# Editing a nanobody against a Pseudomonas DUF6916 domain-containing protein

Target sequence: MSREDIHTVPSQAELERADPQGFVLQVAPGQGIRVTLAGVYPEVAMNERYECYSFVLSLPEGVALPSQVYRLFGPEQQAWLLLLTPVMPGADGRPLLEAVIHREKAAQQ

Starting nanobody, numbered sequentially like the target: QVQLQESGGGLVQAGGSLRLSCAASGSISSNGQRTWYRQAPGKQREWVATMVPDEFTVYASSVEGRFTLSRDNAKNTVYLQMNSLKPEDTAVYYCNLGVDGVQYWGQGTQVTVSS

A model of the two together, with the target as the first chain:
């Protein structure tokens, strides 16, 4: 994994294919928690050159985290730096964090 | 091309210990994320523990303090040391290796904890 990969974001397709239970969120230096990918949602992009989607991570019961940039590890050796923001808890009462991705479509996609 | 083989399962009395092994072989390096899952009959697959290479290891709350992941890079093998076993730990334990956008699964090893 290179430094350039730390600045990338997950693609919508990558998230849709991933093992939703294989994500780990770094919460402090040397400390992570397991999180679950609870959903991936299409959103309206500014134009056809761009894509917009959001995804939601479910946290362990009783874990409250602030809005900030976090390092998220995916199940397939991925690592991303993402702004994650608390949103309303899920139907099961678990806390949720959301990322919104708005980016220019990849040339190969 | 990558093959995972779990071993070390068996029958043990409550309070006992087992060490599971997950050996990776084939053309892809063992430098990926290793995860243990378990599945008891009639239940959904449950996450147990994940080793994030060169960063940290995380455990399910139900096993934290009792189970420990470790790795032997020379053998491309990850170990799950299971101590203070309880009957509710009875399940088939599966190893998963995630590397370079691909996930590989072993066939599982049975762990049975009798009361």
């Amino acid at each position: 994994m290179s430094r350039e990969d730390i600045h990338t974001v997950p693609s919508q397709a990558e998230l849709e294919r991933a093992d939703p239970q294989g994500f780990v969120l770094q919460v402090a230096p040397g400390q992570g928690i397991r999180v679950t990918l609870a959903g991936v949602y299409p959103e309206v992009a500014m134009n056809e050159r761009y894509e917009c989607y959001s995804f939601v991570l479910s946290l362990p019961e009783g874990v409250a985290l602030p809005s900030q940039v976090y390092r998220l590890f995916g199940p397939e050796q991925q690592a991303w730096l993402l702004l994650l923001t608390p949103v309303m808890p899920g139907a099961d009462g678990r806390p949720l964090l959301e990322a919104v991705i708005h980016r220019e479509k990849a040339a190969q996609q | 091309q990558v093959q995972l083989q779990e071993s070390g399962g068996g029958l043990v009395q409550a309070g006992g210990s087992l060490r599971l092994s997950c050996a990776a072989s084939g053309s892809i390096s063992s430098n990926g994320q290793r995860t243990w899952y378990r599945q008891a009959p009639g239940k959904q697959r449950e996450w147990v523990a994940t080793m994030v290479p060169d960063e940290f290891t995380v455990y399910a709350s139900s096993v934290e303090g009792r189970f420990t992941l470790s790795r032997d890079n020379a053998k491309n093998t990850v170990y799950l040391q299971m101590n203070s076993l309880k009957p509710e730990d009875t399940a088939v334990y599966y190893c998963n290796l995630g590397v370079d956008g691909v996930q590989y699964w072993g066939q599982g090893t049975q762990v049975t904890v009798s009361s």

All structures and effects on binding described here came from a model that predicts and assesses interfaces, and none was measured.

## CDR2 and the target strands

Round 1 applied F56L + G98V to the starting nanobody, the first template (the best design so far). Phe56 in CDR2 rested on target Val24, Gln26, Gly30, Gln31, Gly32 and Phe73, while Gly98 in CDR3 grazed target Pro75, Glu76 and Gln77. Predicted binding was far weaker, and no reliable complex emerged. Leucine may cover this glycine-containing patch less well than a flat ring, although Val98 could equally have been responsible.

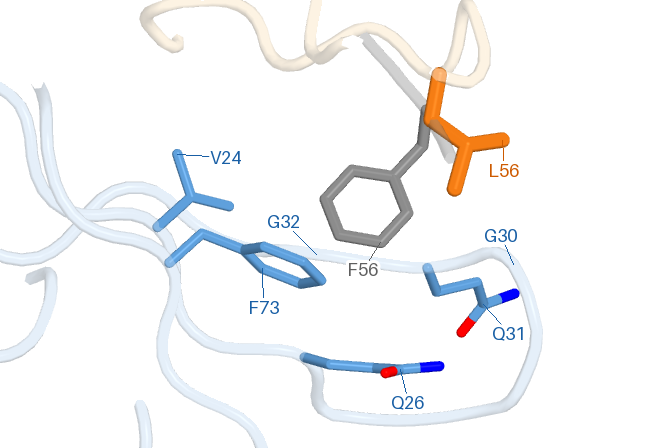
F56L laid onto the template's pose beside target Val24, Gln26 and Phe73, with the old side chain gray, the new one orange and target residues blue. Only one of the repeated predictions is pictured each time, with dashes for its possible hydrogen bonds; the description keeps to bonds found in a majority of the models.

In round 2, V58D + Q103L replaced a CDR2 valine lying against target Val24 and Gly32 and a CDR3 glutamine lying against target Glu76. The modelled interface deteriorated sharply, leaving the binder's placement uncertain. Either mismatch was a plausible cause: a charge facing a nonpolar patch, or a hydrocarbon facing an acid.

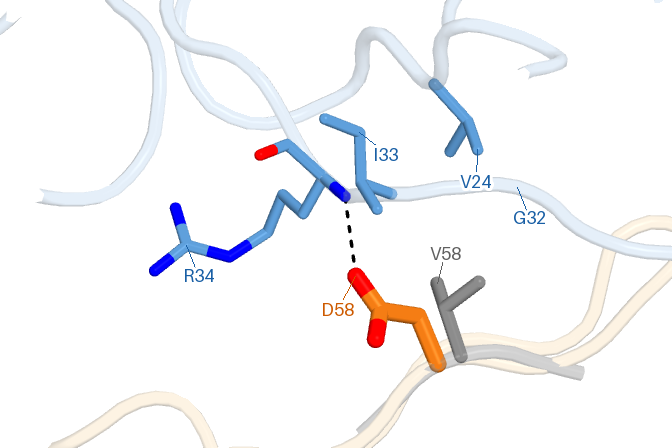
V58D with target Val24, Gly32, Ile33 and Arg34.

Round 3 combined T50R + F56Y + G98R. Thr50 in CDR2 only brushed target Val24, and Phe56 and Gly98 held their original contacts. This variant was predicted to bind far worse and had no dependable pose. Long, charged arginines may have been difficult to accommodate where small residues had been.

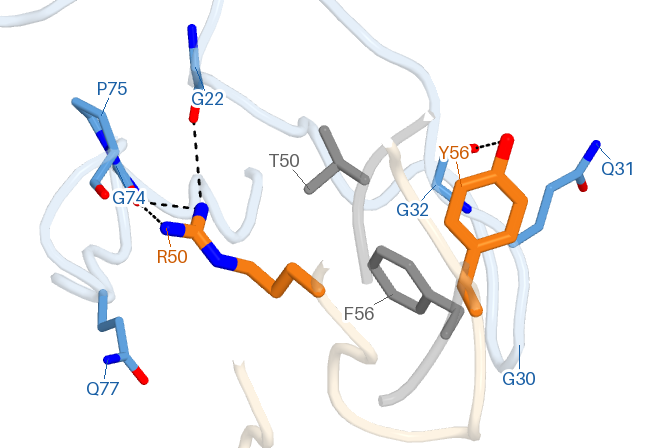
F56Y and T50R with target Gly22, Gly30 to Gly32, Gly74, Pro75 and Gln77.

N31L + F56P, in round 4, altered CDR1 Asn31, whose backbone hydrogen-bonded to target Gln77, along with the ring spanning target Val24 and Phe73. The pair was predicted to be very harmful, and the model could not settle on a complex. Proline both removes the aromatic surface and constrains the backbone, making it the likelier cause.

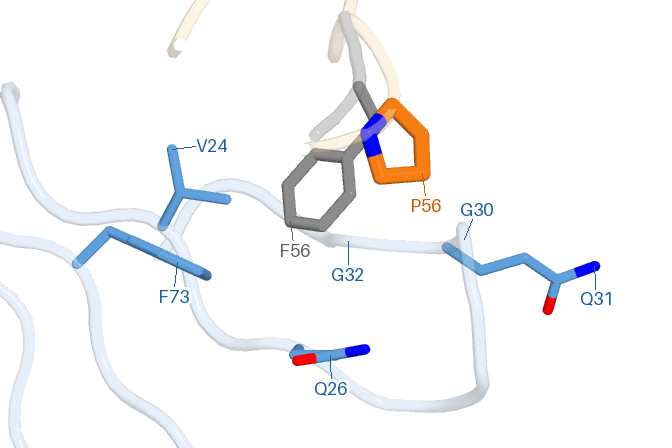
F56P laid onto the template's pose beside target Val24, Gln26, Gly30 to Gly32 and Phe73.

Round 5 introduced V58T + G98A + V99F. Val58 met target Val24 and Gly32, whereas Gly98 and Val99 lay lightly against the segment around target Glu76. These edits were expected to reduce affinity greatly. With no trustworthy pose, the cause stayed open, but threonine brought a hydroxyl to a nonpolar contact and phenylalanine added considerable bulk to CDR3.

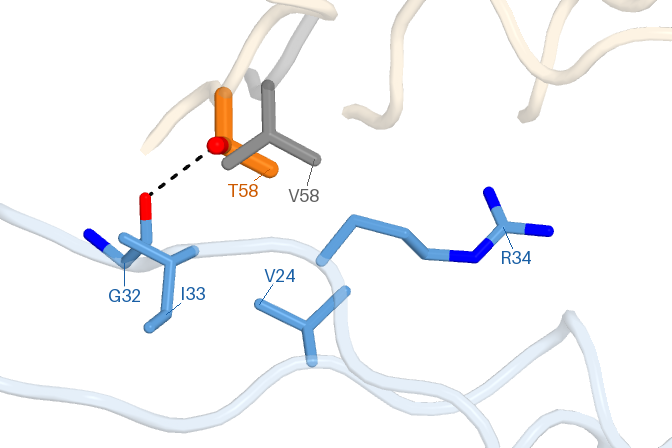
V58T with target Val24, Gly32, Ile33 and Arg34.

## CDR3 and the segment from Pro75 to Gln77

Round 6 made V99F + D100A + Q103R, all in CDR3. Val99 skimmed target Glu76 and Gln77, the Asp100 backbone bonded to Gln77, and Gln103 leaned on Glu76. Predicted binding became much weaker, without a credible complex. Phe99 had now appeared in two poor variants, suggesting that a large ring fitted badly there.

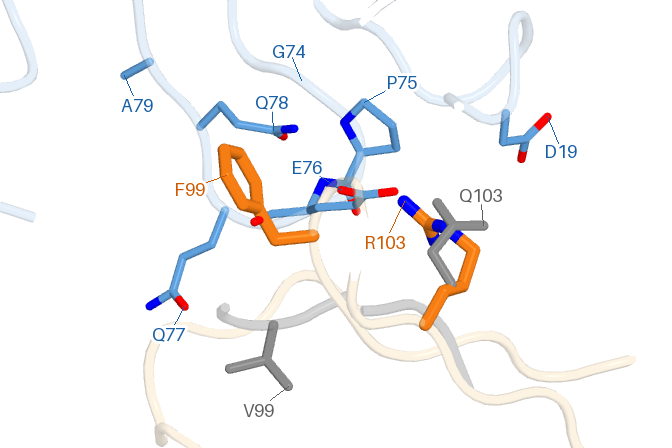
Q103R and V99F laid onto the template's pose near target Asp19 and Gly74 to Ala79.

F56Y + G98R was tested in round 7, again changing the ring over target Val24 and Phe73 and the glycine beside target Pro75. The variant was predicted to bind far worse, and its pose was unresolved. The loss in round 3 therefore had not required T50R, though the tyrosine hydroxyl and Arg98 could not be separated as causes.

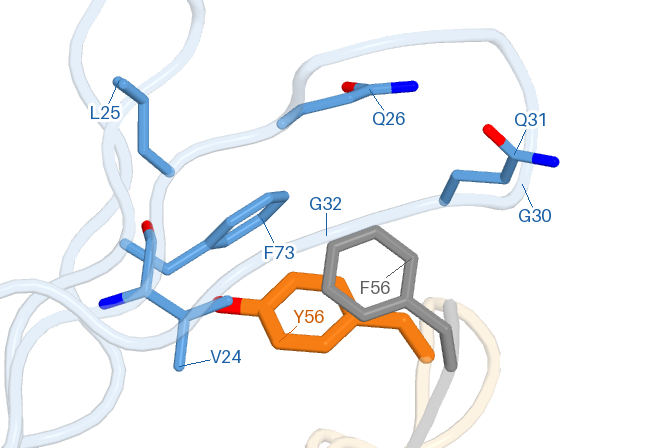
F56Y laid onto the template's pose beside target Val24 to Gln26, Gly30 to Gly32 and Phe73.

In round 8, D100N + Q103S changed the aspartate whose backbone bonded to target Gln77 and the glutamine resting on target Glu76. The modelled interface improved, and this variant became the template. Asn100 only grazed Glu76 and Gln77, and Ser103 scarcely reached Glu76, so the contacts did not explain the gain. Removing a negative charge near Glu76 may have helped.

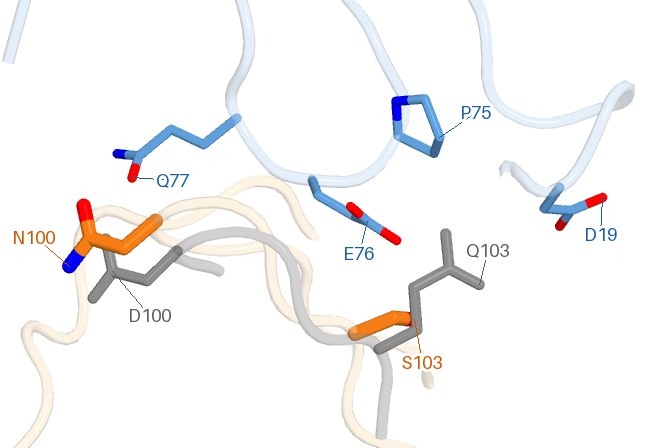
D100N and Q103S with target Asp19, Pro75, Glu76 and Gln77.

## CDR1 and the contacts around Phe73

Round 9 brought together N31F + G32V + E55K. The Asn31 backbone bonded to target Gln77, which binder Gly32 touched faintly, and CDR2 Glu55 formed a salt bridge with target Arg71 while resting on Phe73. The combination was predicted to be harmful. Val32 packed against Gln77, but Phe31 found no stable partner. Lys55 stayed on Phe73 and paired with target Glu4 instead of Arg71, perhaps a poor exchange that also left a positive charge near the arginine.

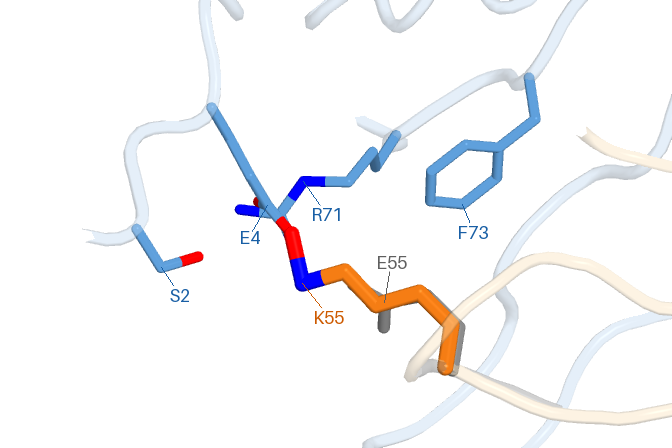
E55K with target Ser2, Glu4, Arg71 and Phe73.

G32Y + Q33M followed in round 10. Binder Gly32 had little contact with target Gln77, and Gln33 hydrogen-bonded to the backbone of target Gly22 and Gly74. Predicted binding was stronger, and both edits entered the template. Tyr32 lay against Gln77, while Met33 packed on target Phe73 and bonded to Gln77 through its backbone.

Neighbouring contacts shifted as well. Binder Gly98 and Gly101 gained backbone bonds to target Gln77 and Glu76, respectively, while Asn31 lost its bond to Gln77, Val52 left Val24 and Glu55 left Phe73. The added packing, including a flexible nonpolar chain against an aromatic ring, probably outweighed these losses.

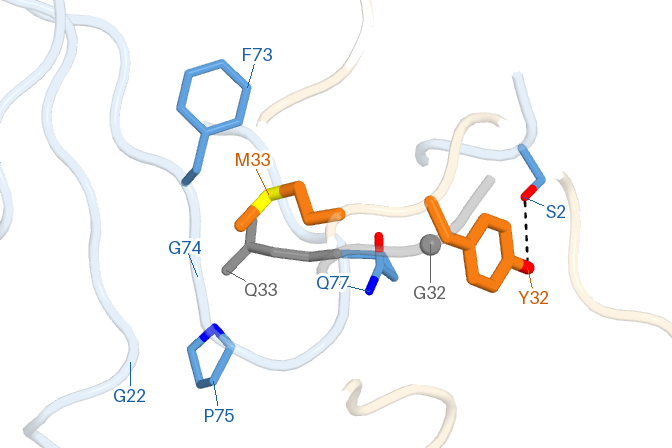
Q33M and G32Y with target Ser2, Gly22, Phe73, Gly74, Pro75 and Gln77.

Round 11 tried Y32R + F56L + G101T. Tyr32 packed on target Gln77, Phe56 covered its patch around target Val24, and the Gly101 backbone bonded to target Glu76. The modelled interface deteriorated severely, with no convincing placement. Losing both aromatic rings was a plausible reason, though branching at position 101 might also have strained CDR3.

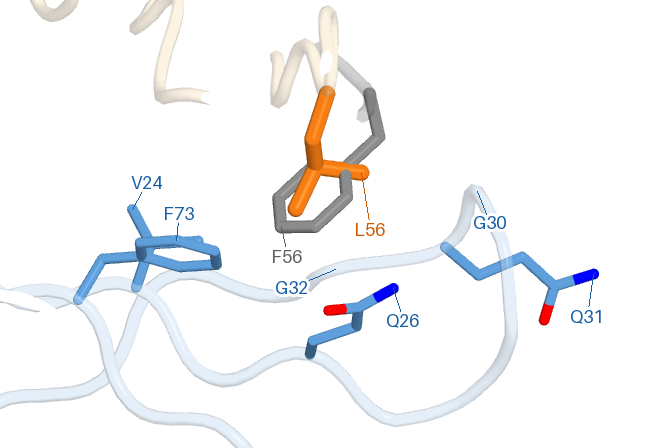
F56L with target Val24, Gln26, Gly30 to Gly32 and Phe73.

Round 12 comprised E55Q + F56L + G98D, affecting the salt bridge to target Arg71, the ring over target Val24 and a backbone bond to target Gln77. A large reduction in affinity was expected, and the complex was again uncertain. Glutamine cannot form that salt bridge, and Asp98 would add an acid near target Glu76. Leu56, however, was common to three very poor variants.

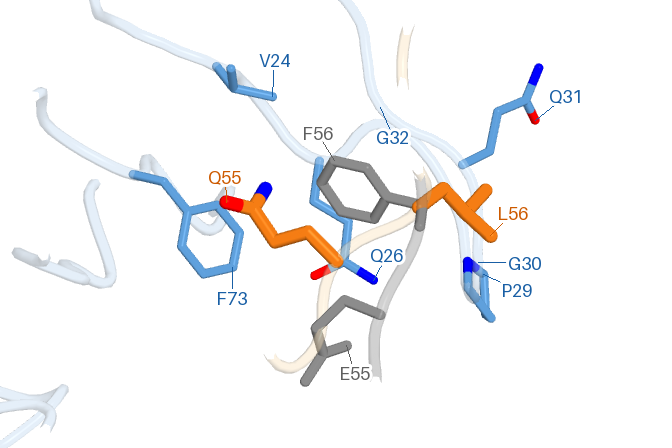
E55Q and F56L laid onto the template's pose beside target Val24, Gln26, Pro29 to Gly32 and Phe73.

## Contacts with Gly32 to Arg34, Glu76 and Gln77

In round 13, V58I + G98S + G101R replaced the valine now lying on target Gly32 and Ile33 and the glycines whose backbones bonded to target Gln77 and Glu76. The variant was predicted to bind worse. Ile58 extended its packing to target Val24 and Arg34, and Ser98 bonded to the target Pro75 backbone and leaned on Glu76. Arg101 formed a salt bridge with target Glu14, packed on Gln78 and bonded backbone to backbone with Glu76.

In CDR1, Asn31 regained its bond to target Gln77, but Tyr32 lost its packing there and Met33 lost its hold on both Phe73 and Gln77. The new CDR3 contacts may thus have come at the expense of more valuable ones.

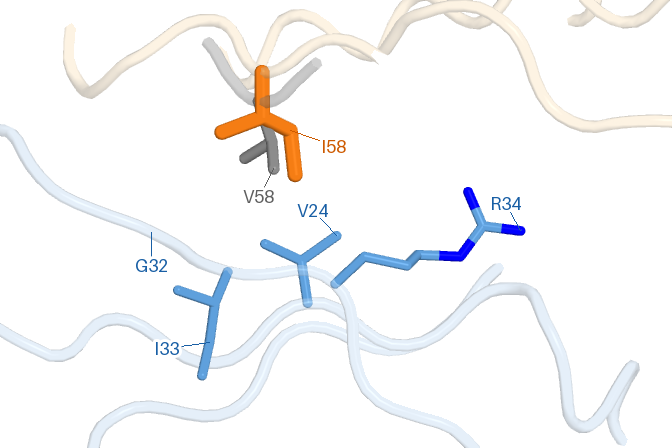
V58I with target Val24, Gly32, Ile33 and Arg34.

Round 14 paired G98P + V99A, where the Gly98 backbone bonded to target Gln77 and Val99 brushed Glu76 and Gln77. Predicted binding was weaker. Pro98 kept the bond and packed on target Pro75 and Glu76, and Met33 gained packing on Gln77. Ala99, however, made no lasting contact, and Thr50 lost its packing on target Val24. A stiffer loop or too short a side chain at position 99 could have been responsible.

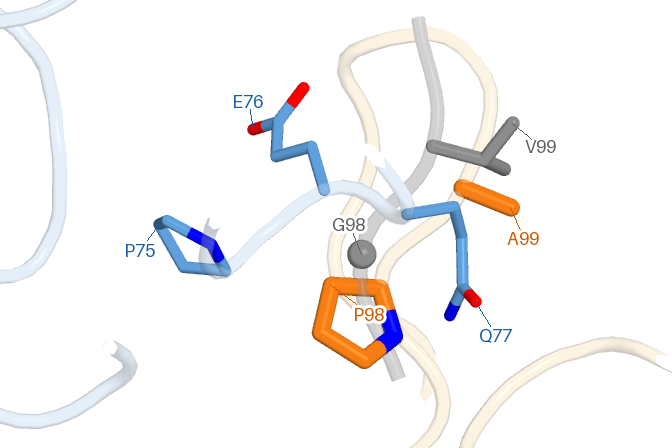
G98P and V99A with target Pro75, Glu76 and Gln77.

V58I + G98N + G101D made up round 15, changing the valine on target Gly32 and Ile33 and the glycines bonded to target Gln77 and Glu76. The edits were expected to enhance affinity and were carried into the template. Ile58 again reached across target Val24, Gly32, Ile33 and Arg34. Asn98 and Asp101 preserved their backbone bonds and Asn100 gained one to Glu76, although Thr50 left Val24.

Fuller packing and the added bond apparently offset the like charges of Asp101 and Glu76. Since round 13 had also contained Ile58, the different outcomes traced to positions 98 and 101, which here spared the CDR1 contacts.

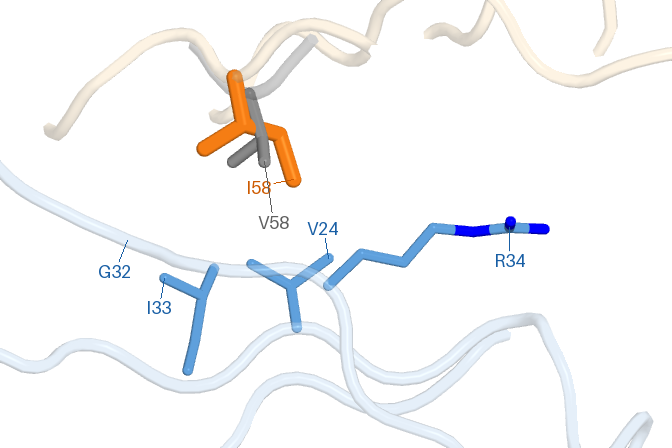
V58I with target Val24, Gly32, Ile33 and Arg34.

Round 16 applied Y32S + V52R to the tyrosine lying on target Gln77 and the CDR2 valine lying on target Phe73. The result was predicted to bind much worse and could not be placed reliably. Serine presumably gave up the ring's packing, while arginine brought bulk and charge to a nonpolar contact.

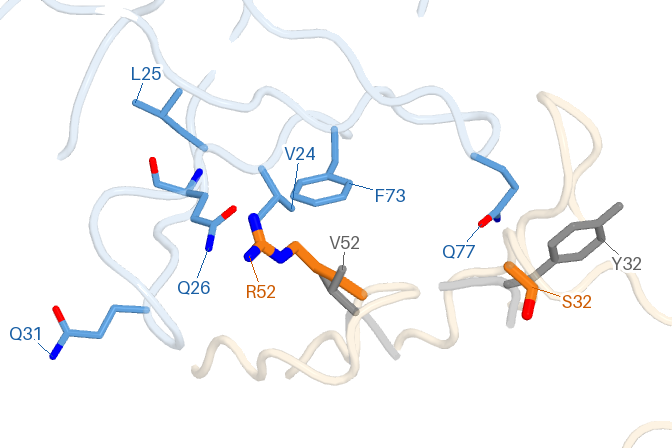
V52R and Y32S laid onto the template's pose beside target Val24 to Gln26, Gln31, Phe73 and Gln77.

In round 17, I58V + V99S shortened the isoleucine spanning target Val24 and Gly32 to Arg34, and replaced a valine that now packed on target Gln77. The pair was predicted to be severely harmful, with no dependable pose. Earlier templates had tolerated Val58, so the loss of nonpolar packing at position 99 was the stronger suspect.

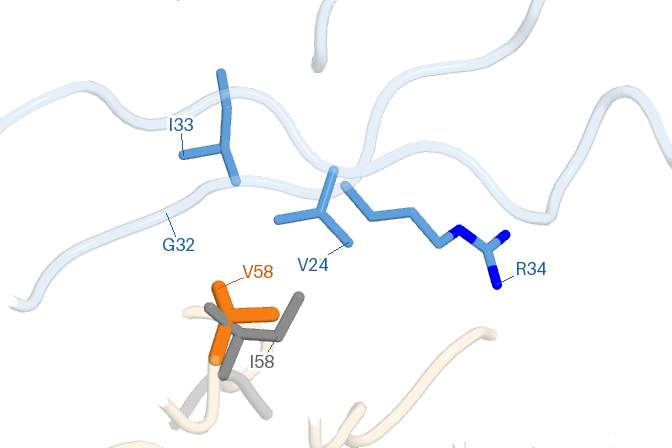
I58V with target Val24, Gly32, Ile33 and Arg34.

## What the target wants from a binder

The best design came from round 15 and carried G32Y + Q33M + V58I + G98N + D100N + G101D + Q103S. It had a confidently modelled interface and was predicted to bind far better than the starting nanobody.

Final sequence: QVQLQESGGGLVQAGGSLRLSCAASGSISSNYMRTWYRQAPGKQREWVATMVPDEFTIYASSVEGRFTLSRDNAKNTVYLQMNSLKPEDTAVYYCNLNVNDVSYWGQGTQVTVSS

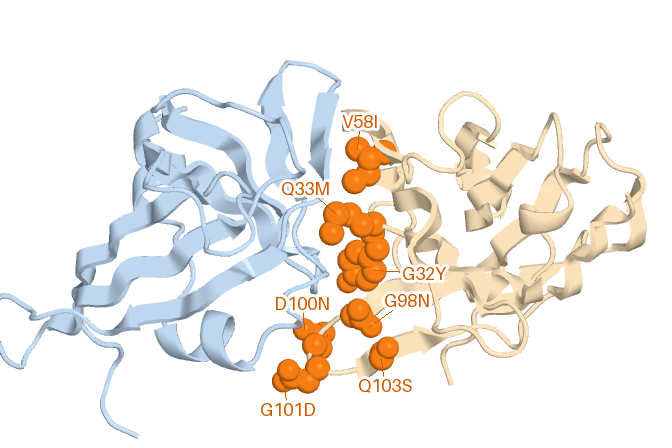
The final complex, with the target pale blue, the binder pale orange and side chains differing from the start as orange spheres.

Because edits always came in groups, preferences at single positions remained inferences. On the target strands, the predictions favored nonpolar cover from the binder: Phe56 over the patch around Val24, Met33 and Val52 against Phe73, and isoleucine or valine at position 58 beside Gly32 and Ile33. They also favored keeping acidic Glu55 opposite target Arg71. Framework Trp47 rested on target Arg34 but was never varied.

At target Glu76 and Gln77, the predictions favored packing from aromatic Tyr32 and medium-sized Val99, together with backbone hydrogen bonds from Met33, Asn98, Asn100 and Asp101. Modestly sized polar side chains suited CDR3 positions 98, 100, 101 and 103 in the combination retained, although Ser98 with Arg101 did not.

The changes to avoid were those that always accompanied weaker predicted binding: replacing Phe56 or Val99, putting polar residues at position 58, removing Tyr32 or the acid at position 55, and introducing arginine at any position where it was tried.